# Fitting a minibinder to a clostridial 3H domain

How does a small helical protein hold on to a surface where oily side chains lie among charges and exposed backbone? It must cover the hydrocarbon without stranding polar groups away from water. That is the problem posed by this site on a 3H domain-containing protein from Clostridium.

Target: MRAKGENIIATPDGYSLIEKNNRYRDVIVTKHSNEDLKREMEIIVKYGGIIEDVIISHSVYGEITGSIMVKNLNDLNKFLERYNSNDTIPLSMLTNGIHMHIISSIDKESMELIKKELKDEGFLI

Starting 67-residue binder: SRRAELKAFLKSEEYRREFPGLWREVERLRRKEGDLKNATFDERVDYFLLDIKMVVLADAYLLRKNQ

In silico complex, binder last:
């Protein structure tokens, strides 16, 4: 019915996403081992998805959010390089492997392909 | 509550004393994260990963201390 022109202010990043307001955005909940993190994120970017946020729910502290904006394989490789350094606490250790992403895609078909492959791999809950 | 205790601890002198290196790195990145225009991709990633480490290590410390 009523649809557009809303200026959805997204994140603490404060950057203008107005020309990107037509992307499909969704929240997904995943569970997997630490060794599967690379495969999970690869599936998202493979279909042109952007990993906007990683959200961890710590049982005492609450939510910890990283607005990382991984848009492609280059960004993903840079993220994984830092994540796999020997100083990092694996995400799987925090909440038994459960975490959330805010992701976006250019069209609905891409979002459906992302979710289907994540589910087929057993990552989506 | 444990949530309130953990959050108060992370602002305390005891945290700074027990985790001085971690405290220093998180404070450096926190100041940069407050200026969203100047935070690079690498800095946003570092802050996220260190923020996780800060919470996990502090919680473990408090659990051990409270035995």
């Amino acid at each position: 019915m009523r649809a557009k022109g809303e200026n959805i202010i997204a994140t603490p990043d404060g950057y203008s996403l107005i020309e990107k307001n037509n992307r499909y955005r969704d929240v997904i909940v995943t569970k997997h081992s630490n060794e599967d993190l690379k495969r999970e994120m690869e599936i998202i970017v493979k279909y042109g998805g952007i990993i906007e946020d990683v959200i961890i729910s710590h049982s005492v502290y609450g939510e910890i959010t990283g607005s990382i904006m991984v848009k492609n394989l280059n960004d993903l490789n840079k993220f994984l390089e830092r994540y796999n350094s020997n100083d990092t606490i694996p995400l799987s250790m925090l909440t038994n492997g459960i975490h959330m992403h805010i992701i976006s895609s250019i069209d609905k078909e891409s979002m459906e392909l992302i979710k289907k492959e994540l589910k087929d791999e057993g990552f989506l809950i | 509550s444990r949530r309130a205790e953990l959050k108060a601890f992370l602002k305390s002198e005891e945290y700074r004393r027990e985790f001085p290196g971690l405290w220093r790195e998180v404070e450096r990145l926190r100041r940069k994260e407050g200026d969203l225009k100047n935070a690079t991709f690498d800095e946003r990633v570092d802050y996220f990963l260190l923020d996780i480490k800060m919470v996990v290590l502090a919680d473990a410390y408090l659990l051990r201390k409270n035995q």

All structures here are computer models, and all binding effects are predicted from them rather than measured. The binder meets the target with its first and fourth helices. Each step tests replacements on the best design so far, the working design.

## 1. K7R/V45D/L49Q

Binder K7 rests on target Y61, V45 on target I68, F79 and R82, and L49 on target R82 and Y83. Does this variant bind less well than the starting design?

Prediction: Yes, far less well. No reliable bound arrangement emerges. Pushing polar groups into a largely hydrophobic patch is the likely cost.

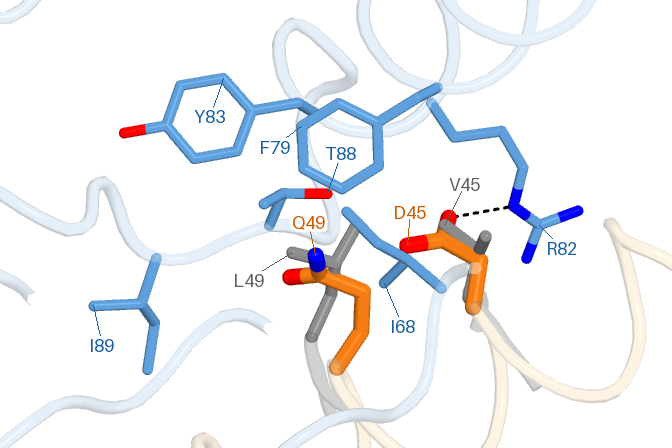
V45D and L49Q near target I68, F79, R82 and Y83, with old side chains gray, new ones orange and target residues blue. Each close-up shows one of several predicted models, with close polar atoms joined by dashes; the text goes by what most predictions agree on, which may be fewer bonds.

## 2. R2E/R3Y

In the binder's first helix, R2 touches target V60, while R3 grazes target V60, Y61 and G62. Which way does affinity shift?

Prediction: Sharply downward. Binder Y3 meets target Y61, but E2 finds no lasting partner. Removing both arginines may loosen this end of the interface.

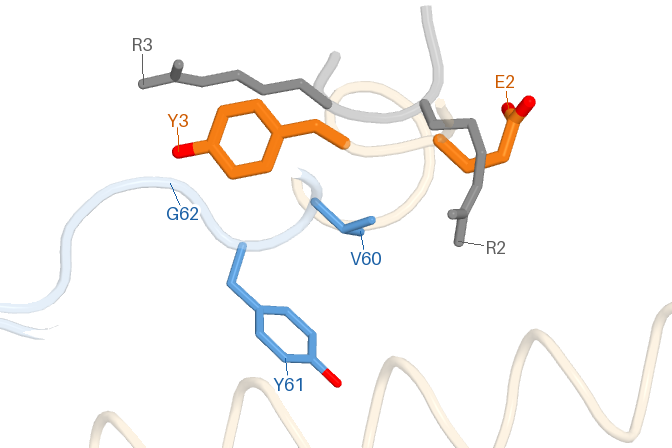
R2E and R3Y beside target V60, Y61 and G62.

## 3. F41D/D46I

Binder F41 nestles among target V70, D75, K78 and F79, and binder D46 forms a salt bridge with target R82. Would one anticipate weaker binding?

Prediction: Yes, much weaker. The complex cannot be modelled with confidence. Plausibly, aspartate both uncovers the pocket and repels target D75, while isoleucine forfeits the charge pair.

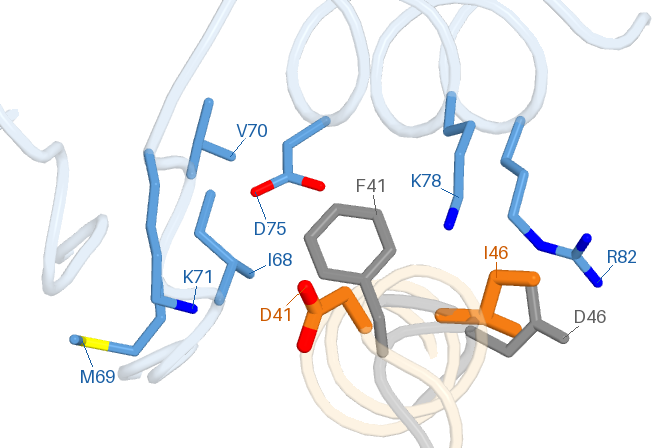
F41D and D46I, laid onto the earlier design's pose, near target V70, D75, K78 and R82.

## 4. G34E/K37E

Neither G34, in the binder's third helix, nor K37, in the following loop, keeps contact with the target. Is binding better, worse or the same?

Prediction: Better, and this becomes the working design. The glutamates also stay clear of the target, so contacts do not explain the gain. A steadier helix or more favorable overall charge might.

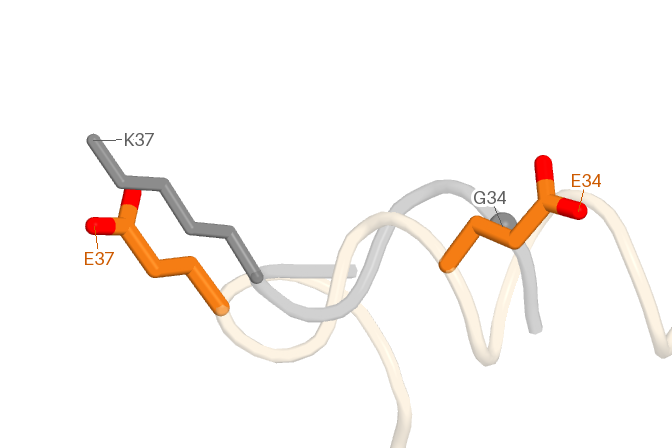
G34E and K37E, with no target residue close enough to draw.

## 5. K7E/E33M/L50A

Binder K7 lies against target Y61, while binder E33 and L50 have no regular partner. Gain, loss or wash?

Prediction: A wash, so the working design stays. Binder E7 only brushes target Y61, and M33 and A50 remain uninvolved. Binder R3 shifts its hydrogen bond from the backbone of target V60 to that of Y61.

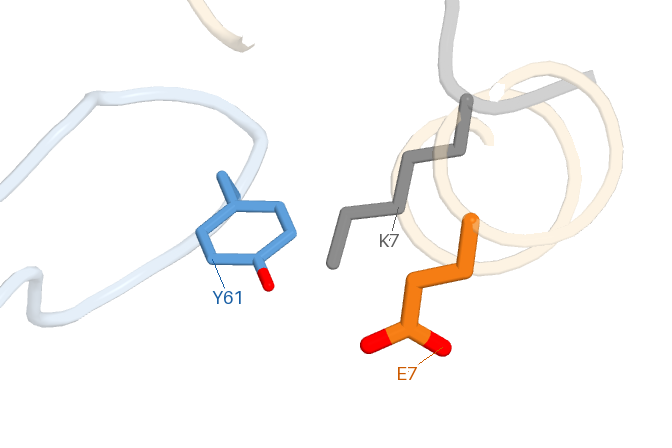
K7E beside target Y61.

## 6. R3M/F41V

In the working design, R3 touches target V60 and Y61 and hydrogen-bonds to the V60 backbone. Binder F41 occupies its pocket by target V70 and F79. What happens to the strength of the complex?

Prediction: It weakens greatly. Binder V41 reaches only target D75, M3 loses the hydrogen bond, and L6, K7 and L10 shed contacts. Valine seems too short to stand in for the ring, though methionine may share the blame.

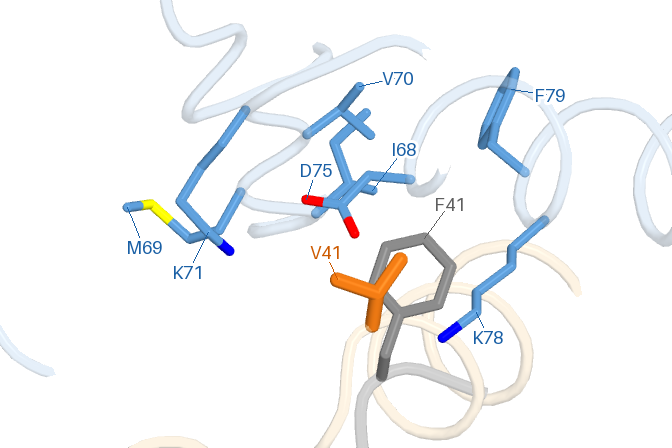
F41V among target V70, D75, K78 and F79.

## 7. L10M/D42P/R44S

Binder L10 touches target Y61, D42 pairs with target R82, and R44 hydrogen-bonds to the backbone of target S67 and I68. Is this variant a poorer binder than the working design?

Prediction: Yes, it is poorer. Binder M10 keeps its contact, but P42 meets target R82 without a salt bridge, and S44 bonds only to target S67. The thinner polar network may be responsible.

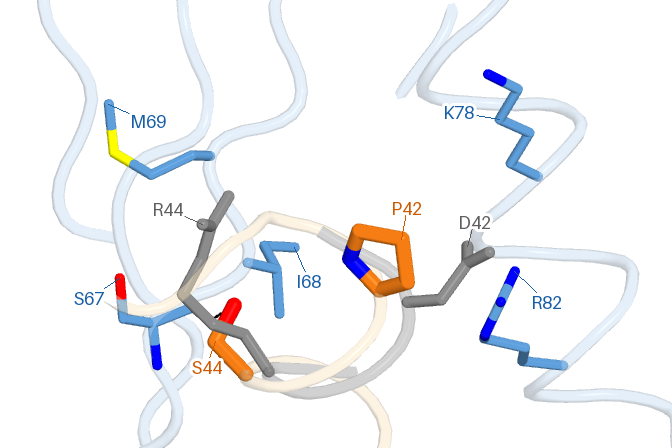
D42P and R44S near target S67, I68 and R82.

## 8. D42E/K53P

Binder D42 forms its salt bridge with target R82, and binder K53 leans on target I89. In which direction does affinity move?

Prediction: Steeply down. Binder E42 touches target R82 without bridging, P53 hardly reaches the target, and D51 and I52 leave target I64. Proline lacks the backbone NH a helix needs, so it probably distorts the main binding helix.

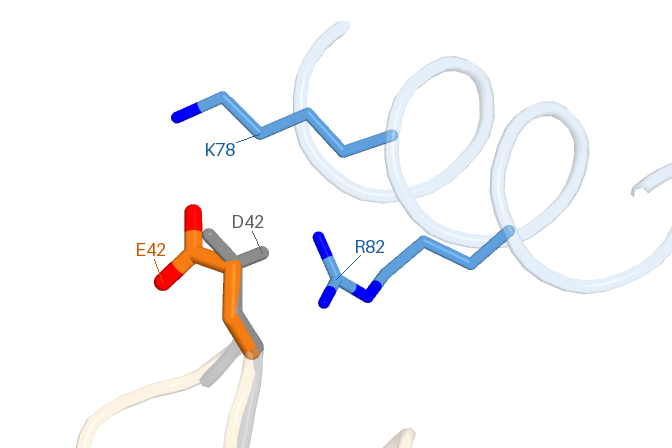
D42E near target K78 and R82.

## 9. F41H/K53R/V55T

Binder F41 sits by target V70 and F79, K53 on target I89, and V55 against target H58, Y61 and I64. Should we expect binding to suffer?

Prediction: Yes, severely. No dependable pose appears. Histidine and threonine roughly preserve shape but add polarity, which suggests that shape alone does not satisfy these surfaces.

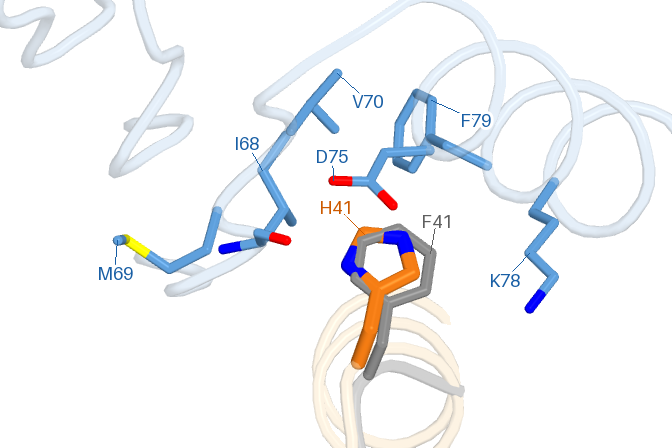
F41H among target V70, D75, K78 and F79.

## 10. L10F/K53V

Binder L10 contacts target Y61, and binder K53 contacts target I89. Better, worse or unchanged?

Prediction: Far worse. With no trustworthy complex to inspect, the cause is uncertain. Phenylalanine may crowd its surroundings, or valine, a weaker helix former, may unsettle the fourth helix.

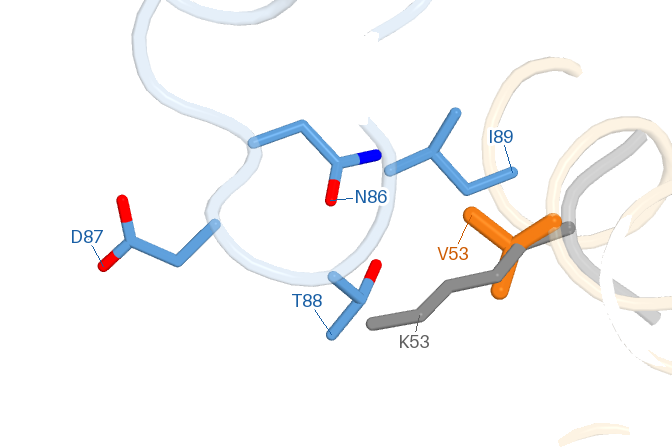
K53V near target N86, D87, T88 and I89.

## 11. K53E/V55Y

Binder K53 lies along the target loop at I89, and binder V55 meets target H58, Y61 and I64. Does the design gain, lose or break even?

Prediction: It breaks even and is not kept. Binder E53 hydrogen-bonds to target N86 and touches T88 and I89. Binder Y55 retains target Y61 and I64, but the first helix loses some packing, perhaps offsetting the new bond.

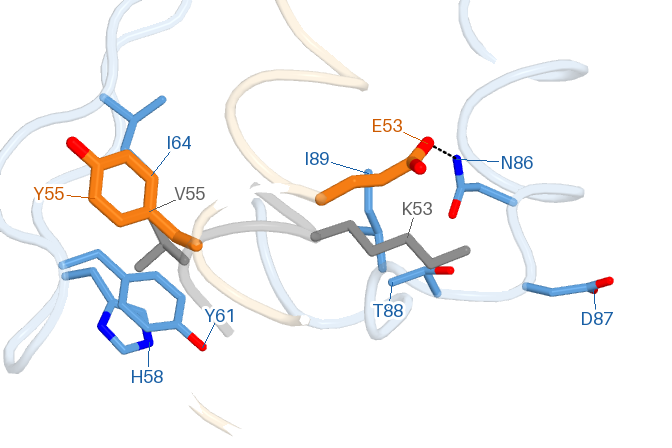
K53E and V55Y near target Y61, I64, N86, T88 and I89.

## 12. L6M/I52L/D59Y

Binder L6 covers target V60 and Y61, I52 meets target I56, I64 and L94, and D59 touches target H58 and V60. What does this do to the complex?

Prediction: It weakens it considerably. Binder L52 keeps the same partners, but Y59 settles on target V60 and Y61, which M6 and R3 abandon. The tyrosine may be displacing the first helix.

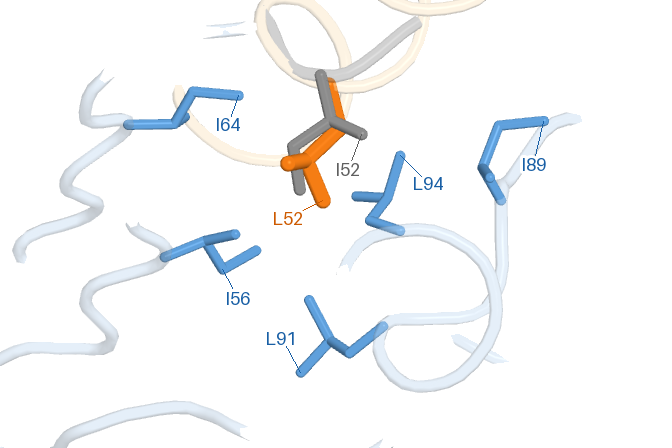
I52L among target I56, I64 and L94.

## 13. K7E/K32R

Binder K7 rests on target Y61, and binder K32 has no stable target contact. Is binding poorer than with the working design?

Prediction: Yes, poorer. Binder E7 again just skims target Y61, and R32 gains no partner. Since K7E also appears in the neutral step 5, that weakened contact cannot readily explain the drop alone.

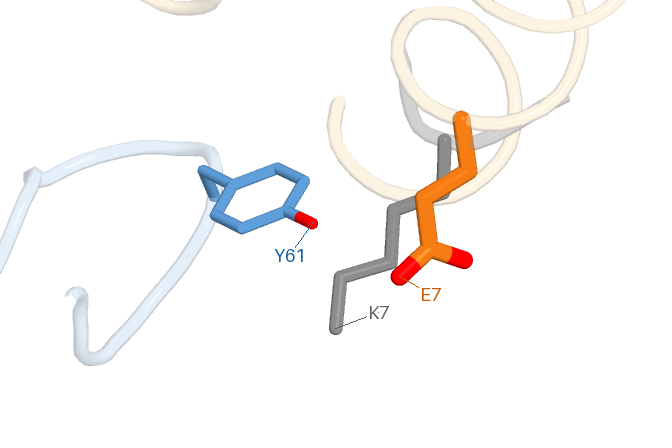
K7E next to target Y61.

## 14. K7I/D51R

Binder K7 touches target Y61, and binder D51 touches target I64. Does affinity rise, fall or hold?

Prediction: It rises, and the variant becomes the working design. Binder I7 lies on the tyrosine ring, while R51 keeps target I64 and hydrogen-bonds to the T65 backbone. Binder R3 now bonds to the backbone of target Y61. Either a more hydrophobic contact or arginine's reach to the strand could account for the gain.

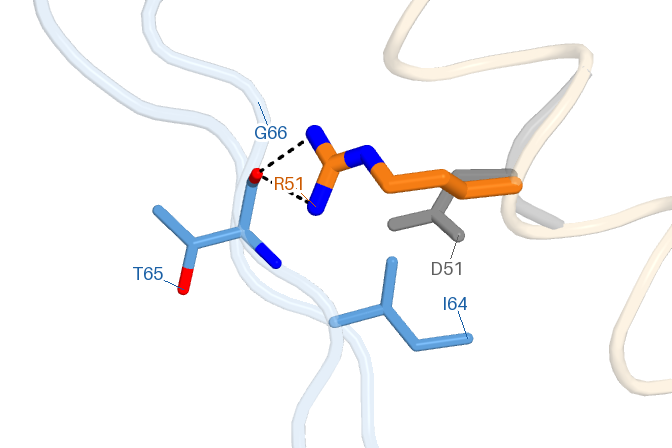
D51R beside target I64, T65 and G66.

## 15. R3V/K53D

Binder R3 touches target V60 and Y61 and bonds to the latter's backbone, and binder K53 leans on target I89. Would one expect a weaker complex?

Prediction: Yes, a far weaker one, with no credible pose. Valine cannot supply arginine's hydrogen bond, and aspartate is shorter and less suited to a helix than the glutamate tolerated in step 11. Either could matter.

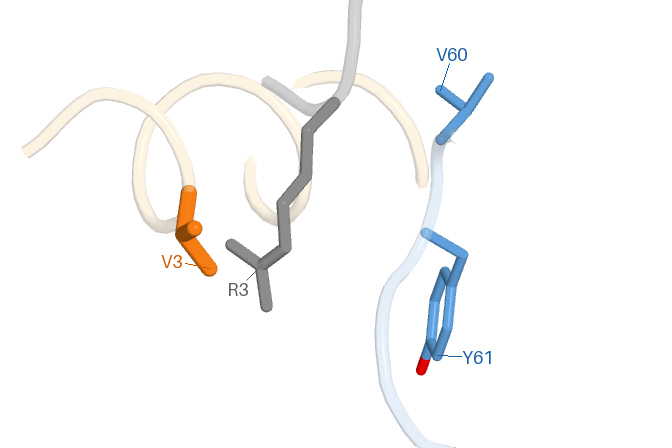
R3V, laid onto the earlier design's pose, beside target V60 and Y61.

## 16. L49I/R51V/V55I

Binder L49 contacts target R82, Y83 and T88, and V55 contacts target H58, Y61 and I64. Binder R51 touches target I64 and bonds to the T65 backbone. Is the result better, worse or equal?

Prediction: Worse. Both isoleucines keep their predecessors' partners, but V51 loses the hydrogen bond and scarcely reaches target I64. That is a plausible cause, although binder L10 also leaves target Y61.

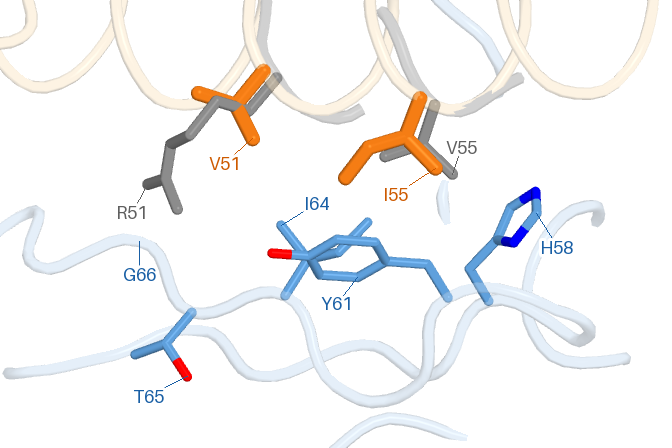
R51V and V55I near target H58, Y61, I64 and T65.

## 17. D42M/L50A/L57M

Binder D42 is salt-bridged to target R82, while binder L50 and L57 make no persistent target contact. Gain, loss or wash?

Prediction: A gain, and it is carried forward. Binder M42 lies along target K78 and R82, while A50 and M57 stay off the interface. Binder F41 trades target K78 and F79 for I68. Methionine may suit the hydrocarbon stems of the basic residues while binder D46 still pairs with R82, though its contribution is not isolated.

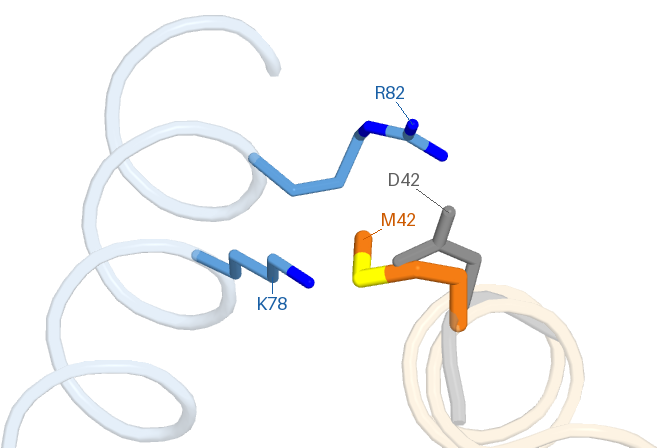
D42M against target K78 and R82.

## What this target wants

The best design combines K7I/G34E/K37E/D42M/L50A/D51R/L57M. It has a confidently modelled interface and is predicted to bind far better than the start.

Final binder: SRRAELIAFLKSEEYRREFPGLWREVERLRRKEEDLENATFMERVDYFLARIKMVVMADAYLLRKNQ

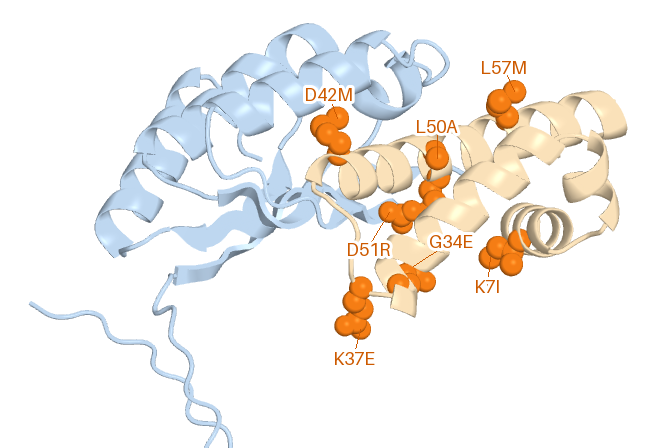
The final complex, target pale blue and binder pale orange, with side chains that differ from the start as orange spheres.

Because replacements come in groups, lessons about single positions are inferences. The predictions favor a hydrophobic face on the binder's fourth helix: F41, V45, F48, L49, I52, V55 and V56, spanning target I56, I64, I68, V70, F79 and the loop at I89. On the first helix, they favor nonpolar L6, I7 and L10 around target Y61.

Around that core, they favor binder arginines at 3, 44 and 51 reaching exposed target backbone, and binder D46 pairing with target R82. Binder position 42 can do without a charge, and position 53 appears to accept lysine or glutamate.

They disfavor a small or polar residue at binder position 41, polar groups at 45 and 49, proline within the binding helix, and loss of R3. Even conservative replacements appear in variants with large predicted losses, so resemblance to the old side chain is no guarantee.